# Mutating a minibinder against a flavodoxin-like domain-containing protein

The target is a flavodoxin-like domain-containing protein from Actinomycetota.

Target sequence: MNVVVVYESRTGTTREAAELIGGAARRAGADVHVFPIEHIELKPLAEADMVFVGSWVDGLFFFGQRPGGARKIWALPAIDRKRMSVFCTYAKNPGKTLRKMAGILEAKGAEVVEEQAFHRKRLDVGLDAYVADALAAVPVAGSGNRA

Starting binder sequence: DDDDEAELRALFERAERSRQRVAARFLRKLERAADADPADRAELYEEFALFLEGYYLQLELFYRAFEEERRRRR

This is the structural model for those sequences.
Amino acid sequence: MNVVVVYESRTGTTREAAELIGGAARRAGADVHVFPIEHIELKPLAEADMVFVGSWVDGLFFFGQRPGGARKIWALPAIDRKRMSVFCTYAKNPGKTLRKMAGILEAKGAEVVEEQAFHRKRLDVGLDAYVADALAAVPVAGSGNRA
Amino acid sequence: DDDDEAELRALFERAERSRQRVAARFLRKLERAADADPADRAELYEEFALFLEGYYLQLELFYRAFEEERRRRR
Repeated sequence: MNVVVVYESRTGTTREAAELIGGAARRAGADVHVFPIEHIELKPLAEADMVFVGSWVDGLFFFGQRPGGARKIWALPAIDRKRMSVFCTYAKNPGKTLRKMAGILEAKGAEVVEEQAFHRKRLDVGLDAYVADALAAVPVAGSGNRA
Repeated sequence: DDDDEAELRALFERAERSRQRVAARFLRKLERAADADPADRAELYEEFALFLEGYYLQLELFYRAFEEERRRRR
């Protein structure tokens, strides 16, 4: 199983979450590549069975929450029909950030199967379950038992 | 090698078809939003601007990938 984790990070917190997600996927037996969006390698992306897309929450305390670096998420190429999972990191309130990220990817034709927000001080809470659920969405009959 | 360049070209063509579909959908949404609530229209314009900025970055990603392949082949 090929997994790509791609992220946009301002202060390093989203990068840390991406690396933890990559580690959990590797422990589950996947071949994993982790990239910042601006340095993504196109062949691993094209070959991936699951792509995790992560960003930070941009916005004011009470309103305007949105994915940081949304223009970079729009830039992701050749993701039609790709299975994806979105995550974000937040300080106070993730707002509609995950829905906005998924909306971009779905408009480009991707199938978003899992969404998870991670509090910046508790990146581990829910992470293993999120990764397990995302990887379980990859078809097992097509990859798990072949003669 | 040669297979990598062909794969890269196929990825580019696929990405261009996807971009064209998305752009067409955005333009139709903008046309239909002429009478929509001002806040909804403003959000749609912002998304369209971000989509256009993203296309520029996508072209840069492909340009770098093709340049790297050319350098490997000498």

All structures and binding outcomes here are computed predictions, and none has been measured experimentally.

## Trial 1: S18E

Ser18, in the binder's first helix, hydrogen-bonds to the backbone of target Lys108. With glutamate there, predicted binding is weaker.

Glu18 forms a salt bridge with Lys108, but the backbone bond is gone. Binder Arg14, Ala15 and Val22 also lose contacts with the target's Asp80 backbone, Pro77 and Lys108, respectively. In this setting, the new charge pair apparently cannot repay those losses.

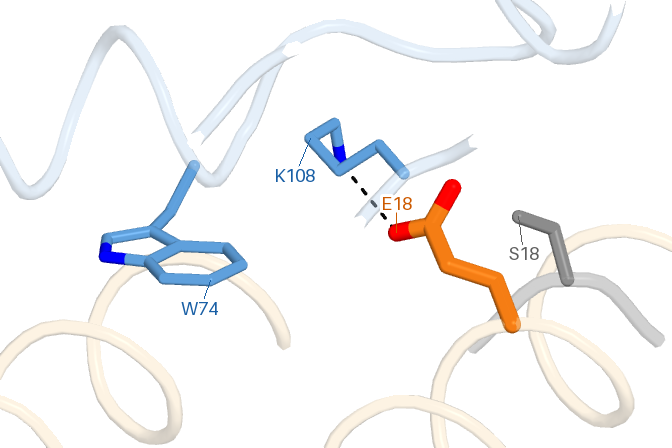
S18E near target Trp74 and Lys108, with the old side chain in gray, the new one in orange and target residues in blue. Only one of the repeated predictions is pictured each time, with dashes for its possible hydrogen bonds; the text counts only contacts that most of the models share.

## Trial 2: R14Y

Binder Arg14 rests against target Ala78, hydrogen-bonds to the backbone of Ala78 and Asp80, and forms a salt bridge with Asp80. Tyrosine is predicted to diminish binding relative to the starting design.

Tyr14 keeps only the packing against Ala78, although binder Arg21 now pairs with Asp80. A neutral ring probably suits this loop's carbonyls and carboxylate less well than arginine does.

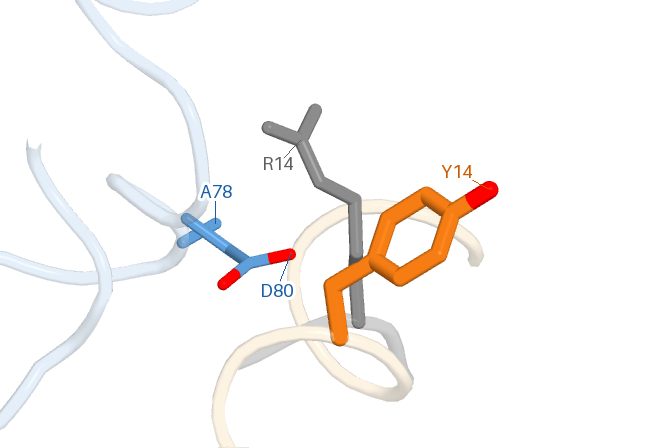
R14Y beside target Ala78 and Asp80.

## Trial 3: V22I/G54A

Binder Val22 lies against target Trp74 and Lys108, while Gly54, in the binder's second helix, only grazes target Arg71, Trp74 and Ala75. The double mutant is expected to be a weaker binder.

Ile22 keeps the same partners, Ala54 meets its neighbors more fully, and binder Glu47 reaches Trp74. These contacts do not explain the decline, and neither mutation can be singled out.

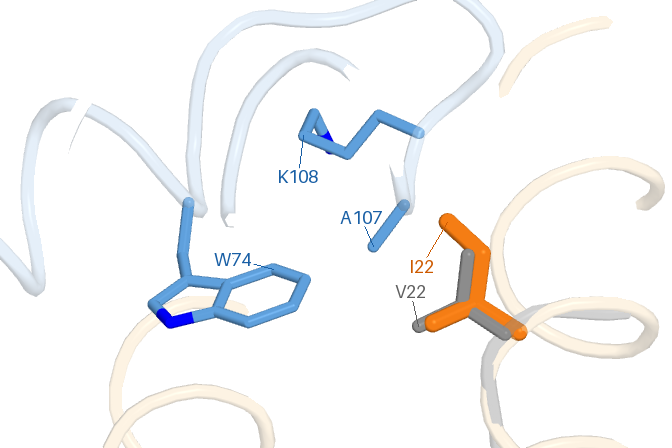
V22I with target Trp74, Ala107 and Lys108.

## Trial 4: L57W

Leu57, in the binder's second helix, leans on target Arg71 and Lys72. Predicted binding is much weaker with tryptophan.

Trp57 touches target Glu38, Lys72 and Ala75. Binder Gln58 loses its hydrogen bond to Ala75, and binder Arg14 loses its packing against target Ala78 and cedes the Asp80 salt bridge to binder Arg21. Such distant changes suggest that the large ring shifts how the binder sits.

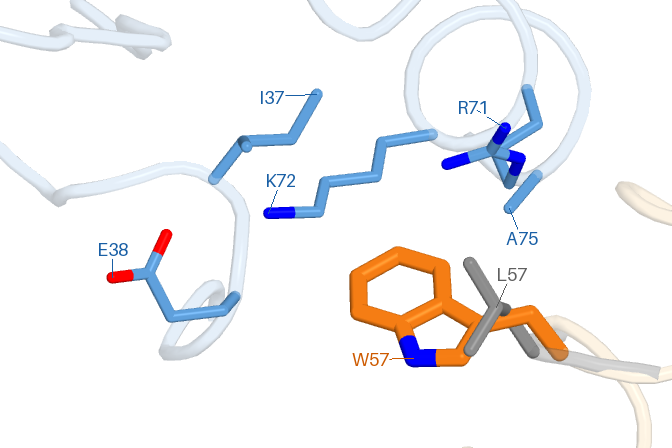
L57W among target Ile37, Glu38, Arg71, Lys72 and Ala75.

## Trial 5: Q58V

Binder Gln58 fits against target Ala75 and Pro77 and hydrogen-bonds to the Ala75 backbone. Valine is predicted to diminish binding sharply.

The variant cannot be placed reliably on the target, so its contacts are unknown. A short, branched side chain may fail to fill the space that glutamine spans.

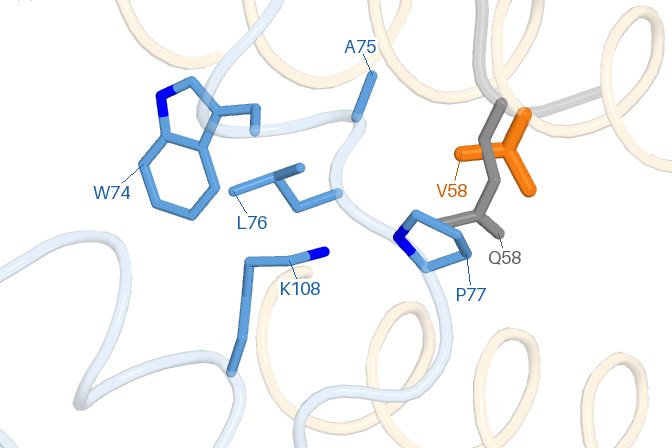
Q58V near target Trp74, Ala75, Leu76, Pro77 and Lys108.

## Trial 6: E53L/G54A

Binder Glu53 lies along target Arg71, and neighboring Gly54 skims target Arg71, Trp74 and Ala75. Changing both gives what is expected to be a far weaker binder.

Leu53 finds no lasting partner, while Ala54 presses against the residues that glycine skimmed. Losing an acid near Arg71 may hurt, as may a methyl group where the chains approach closely, but the effects are not separated.

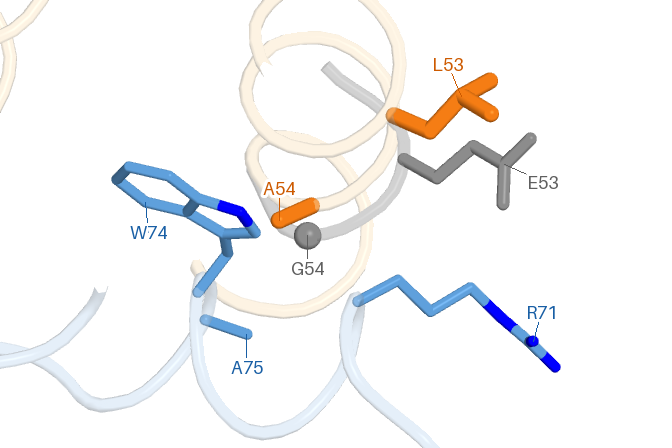
E53L and G54A facing target Arg71, Trp74 and Ala75.

## Trial 7: E46D/L50F

In the binder's second helix, Glu46 forms a salt bridge with target Arg66, and Leu50 brushes target Ala70, Arg71 and Trp74. After both mutations, predicted binding is far weaker.

The modelled complex is too uncertain to read contacts from. Aspartate might fall short of Arg66, or phenylalanine might crowd the target helix.

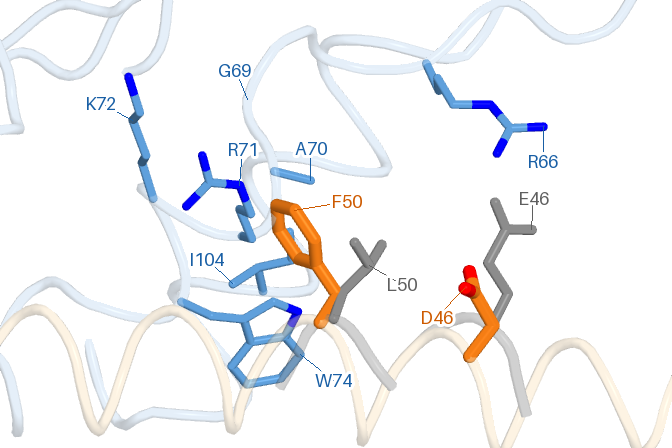
E46D and L50F laid onto the earlier design's pose, near target Arg66, Ala70, Arg71 and Trp74.

## Trial 8: L11A/Q58R

Binder Leu11 touches target Ala46 from the first helix, and binder Gln58 meets target Ala75 and Pro77. Together, the mutations are predicted to diminish binding greatly.

Again no dependable arrangement emerges. Alanine removes nonpolar surface and arginine brings bulk and charge to a largely nonpolar spot, so either could be responsible.

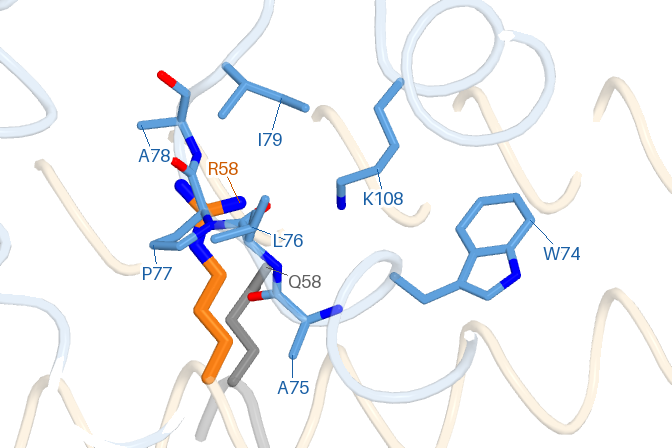
Q58R laid onto the earlier design's pose, near target Trp74 through Ile79 and Lys108.

## Trial 9: R14Q/L57V

Binder Arg14 holds the target loop at Ala78 and Asp80, while binder Leu57 contacts target Arg71 and Lys72. This variant is expected to be a weaker binder than the starting design, still the best design so far.

Gln14 merely touches Asp80, whose salt bridge passes to binder Arg21, and Val57 contacts only target Ala75. Losing arginine's polar bonds is a plausible cost, as with R14Y, though the shorter valine may contribute.

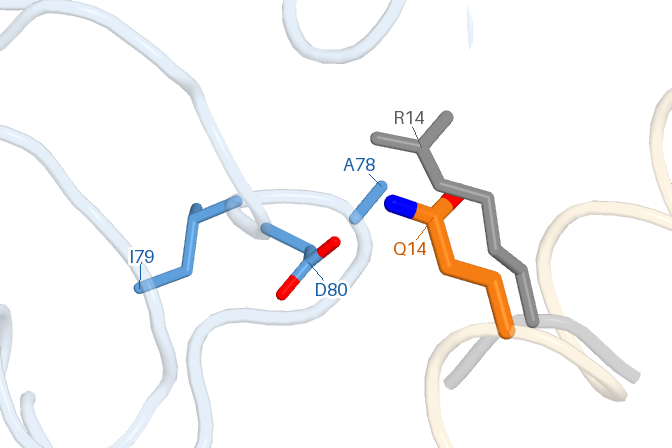
R14Q beside target Ala78, Ile79 and Asp80.

## Trial 10: A15S

Ala15, in the binder's first helix, sits against target Pro77. Serine is predicted to boost binding, and this variant becomes the best design so far.

Ser15 touches both Pro77 and Ala78 of the target. Binder Arg25 gains contact with target Ala107, and binder Ala65 with target Leu42. The hydroxyl shows no hydrogen bond to the target, so the benefit may come from a subtly closer fit.

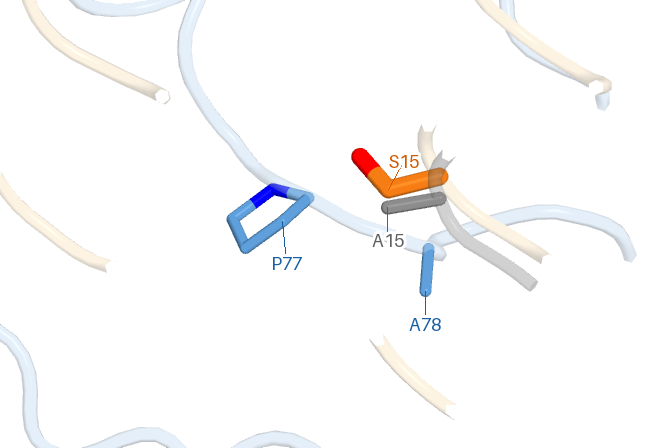
A15S next to target Pro77 and Ala78.

## Trial 11: S18E

In the design carrying Ser15, binder Ser18 still hydrogen-bonds to the backbone of target Lys108. With glutamate, predicted binding is stronger, and the mutation is kept.

Glu18 forms a salt bridge with Lys108 and now also reaches the target loop, lying against Ala78 and Ile79 and hydrogen-bonding to the backbone from Ala78 to Asp80. Binder Arg21 pairs with Asp80 too. Backbone amides are good partners for a carboxylate. Only Ser15 distinguishes this variant from that of trial 1, so it probably helps position glutamate to reach them.

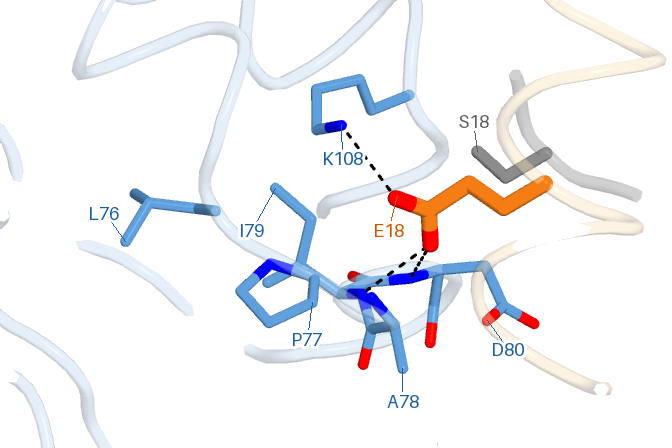
S18E with target Leu76 through Asp80 and Lys108.

## Trial 12: L11I/L61W

In the best design so far, Leu11 contacts target Leu42, Ala46 and Ala78, and binder Leu61 contacts target Glu38 and Ile40. The double mutant is expected to be a stronger binder, and both mutations carry forward.

Ile11 rests on target Leu42, Lys43 and Ala46. Trp61 spreads across target Ile37, Glu38, Ile40, Lys72, Ala75 and Leu76. Binder Glu7 now lies by target Lys43 and Glu47, while binder Arg25 loses its packing against target Ala107. The indole's coverage of a largely nonpolar patch is a likely reason for the gain, but neither mutation is tested alone.

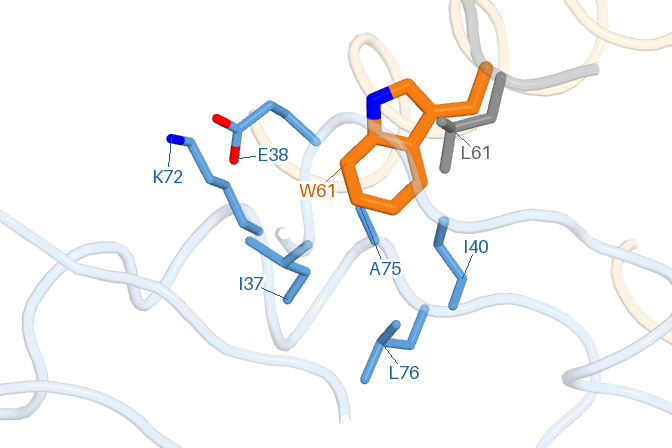
L61W among target Ile37, Glu38, Ile40, Lys72, Ala75 and Leu76.

## Trial 13: E13A

Glu13, in the binder's first helix, has no consistent partner on the target. Alanine leaves predicted binding essentially unchanged and is not kept.

Ala13 also stays clear of the target, which probably explains the indifference.

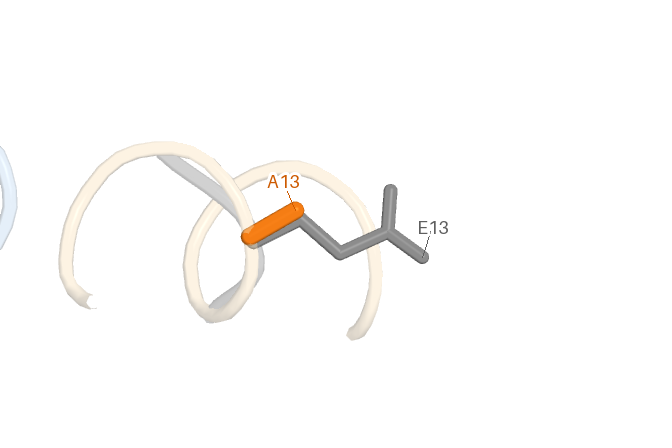
E13A, with no target residue close enough to draw.

## Trial 14: A10R/Q58M

Binder Ala10 makes no sustained target contact, whereas binder Gln58 touches target Ala75 and Pro77 and bonds to the Ala75 backbone. Predicted binding is about the same with both mutations, so neither is adopted.

Arg10 remains unengaged. Met58 preserves the packing without the hydrogen bond, and binder Ile11 and Ala65 lose touch with target Leu42. Set beside Q58V, this suggests that a long, unbranched, neutral side chain matters more than the bond, assuming Arg10 is not compensating.

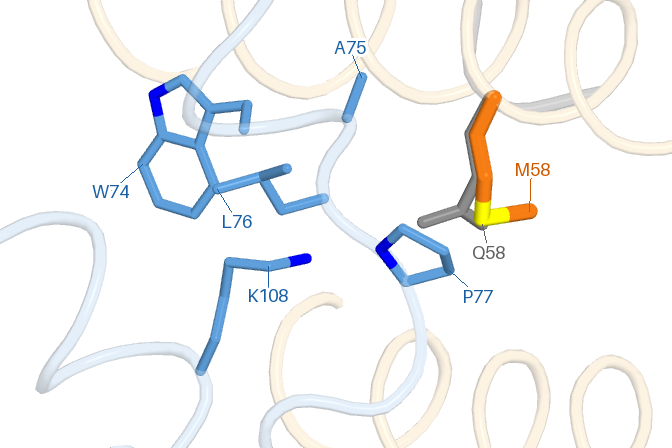
Q58M near target Trp74, Ala75, Leu76, Pro77 and Lys108.

## Trial 15: F51R

Phe51, in the binder's second helix, nestles against target Trp74. Replacing it with arginine is predicted to diminish binding.

Arg51 still touches Trp74, but binder Phe26 no longer does. The charge probably disrupts an aromatic cluster around the target's indole.

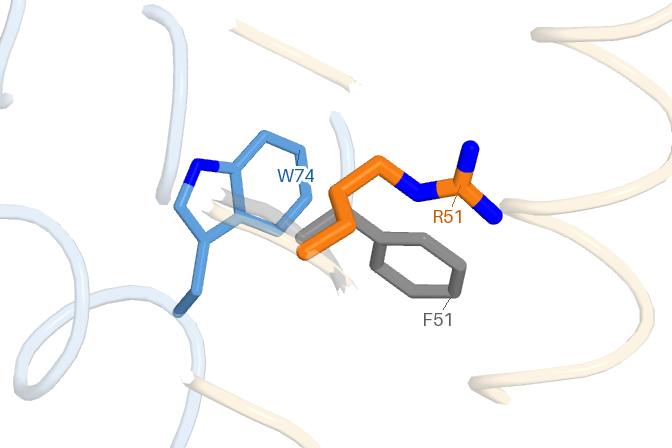
F51R beside target Trp74.

## Trial 16: E7Y

Binder Glu7 touches target Lys43 and lies near the like-charged target Glu47. The tyrosine variant is expected to be a comparable binder and is not retained.

Tyr7 contacts both residues and hydrogen-bonds to Glu47. That apparently favorable exchange brings no clear gain, perhaps because water already screens the repulsion.

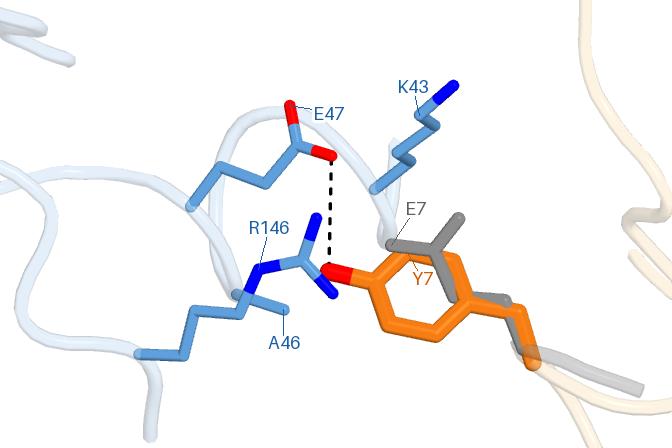
E7Y with target Lys43, Ala46, Glu47 and Arg146.

## The final design: L11I/A15S/S18E/L61W

The best design overall comes from trial 12. Its predicted binding is far stronger than the starting design's, and its interface is modelled with confidence.

Final binder sequence: DDDDEAELRAIFERSERERQRVAARFLRKLERAADADPADRAELYEEFALFLEGYYLQLEWFYRAFEEERRRRR

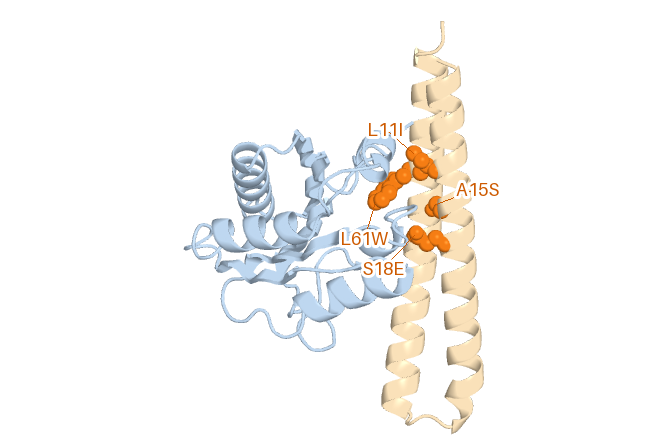
The final complex, with the target in pale blue, the binder in pale orange and side chains that differ from the start as orange spheres.

## What this target wants from a binder

Along the target's Pro77 to Asp80 loop, the predictions favor serine at binder position 15 together with glutamate at 18, which links the loop backbone to target Lys108. With alanine at 15, that glutamate is a liability. Arginine remains preferred at binder position 14, although binder Arg21 supplies the final salt bridge to Asp80.

For nonpolar packing, they favor binder Ile11 and Trp61 as a pair, the first beside target Leu42 and Ala46, the second between target Ile40 and Leu76. They also favor keeping binder Phe51, which joins Phe26 around target Trp74, and a long neutral side chain, glutamine or methionine, at binder position 58.

Within the binder, the predictions argue against tyrosine at 14, arginine at 51, tryptophan at 57 and valine at 58. Keeping Gly54, and keeping Glu46 and Glu53 opposite target Arg66 and Arg71, looks prudent, though that evidence comes only from double mutants.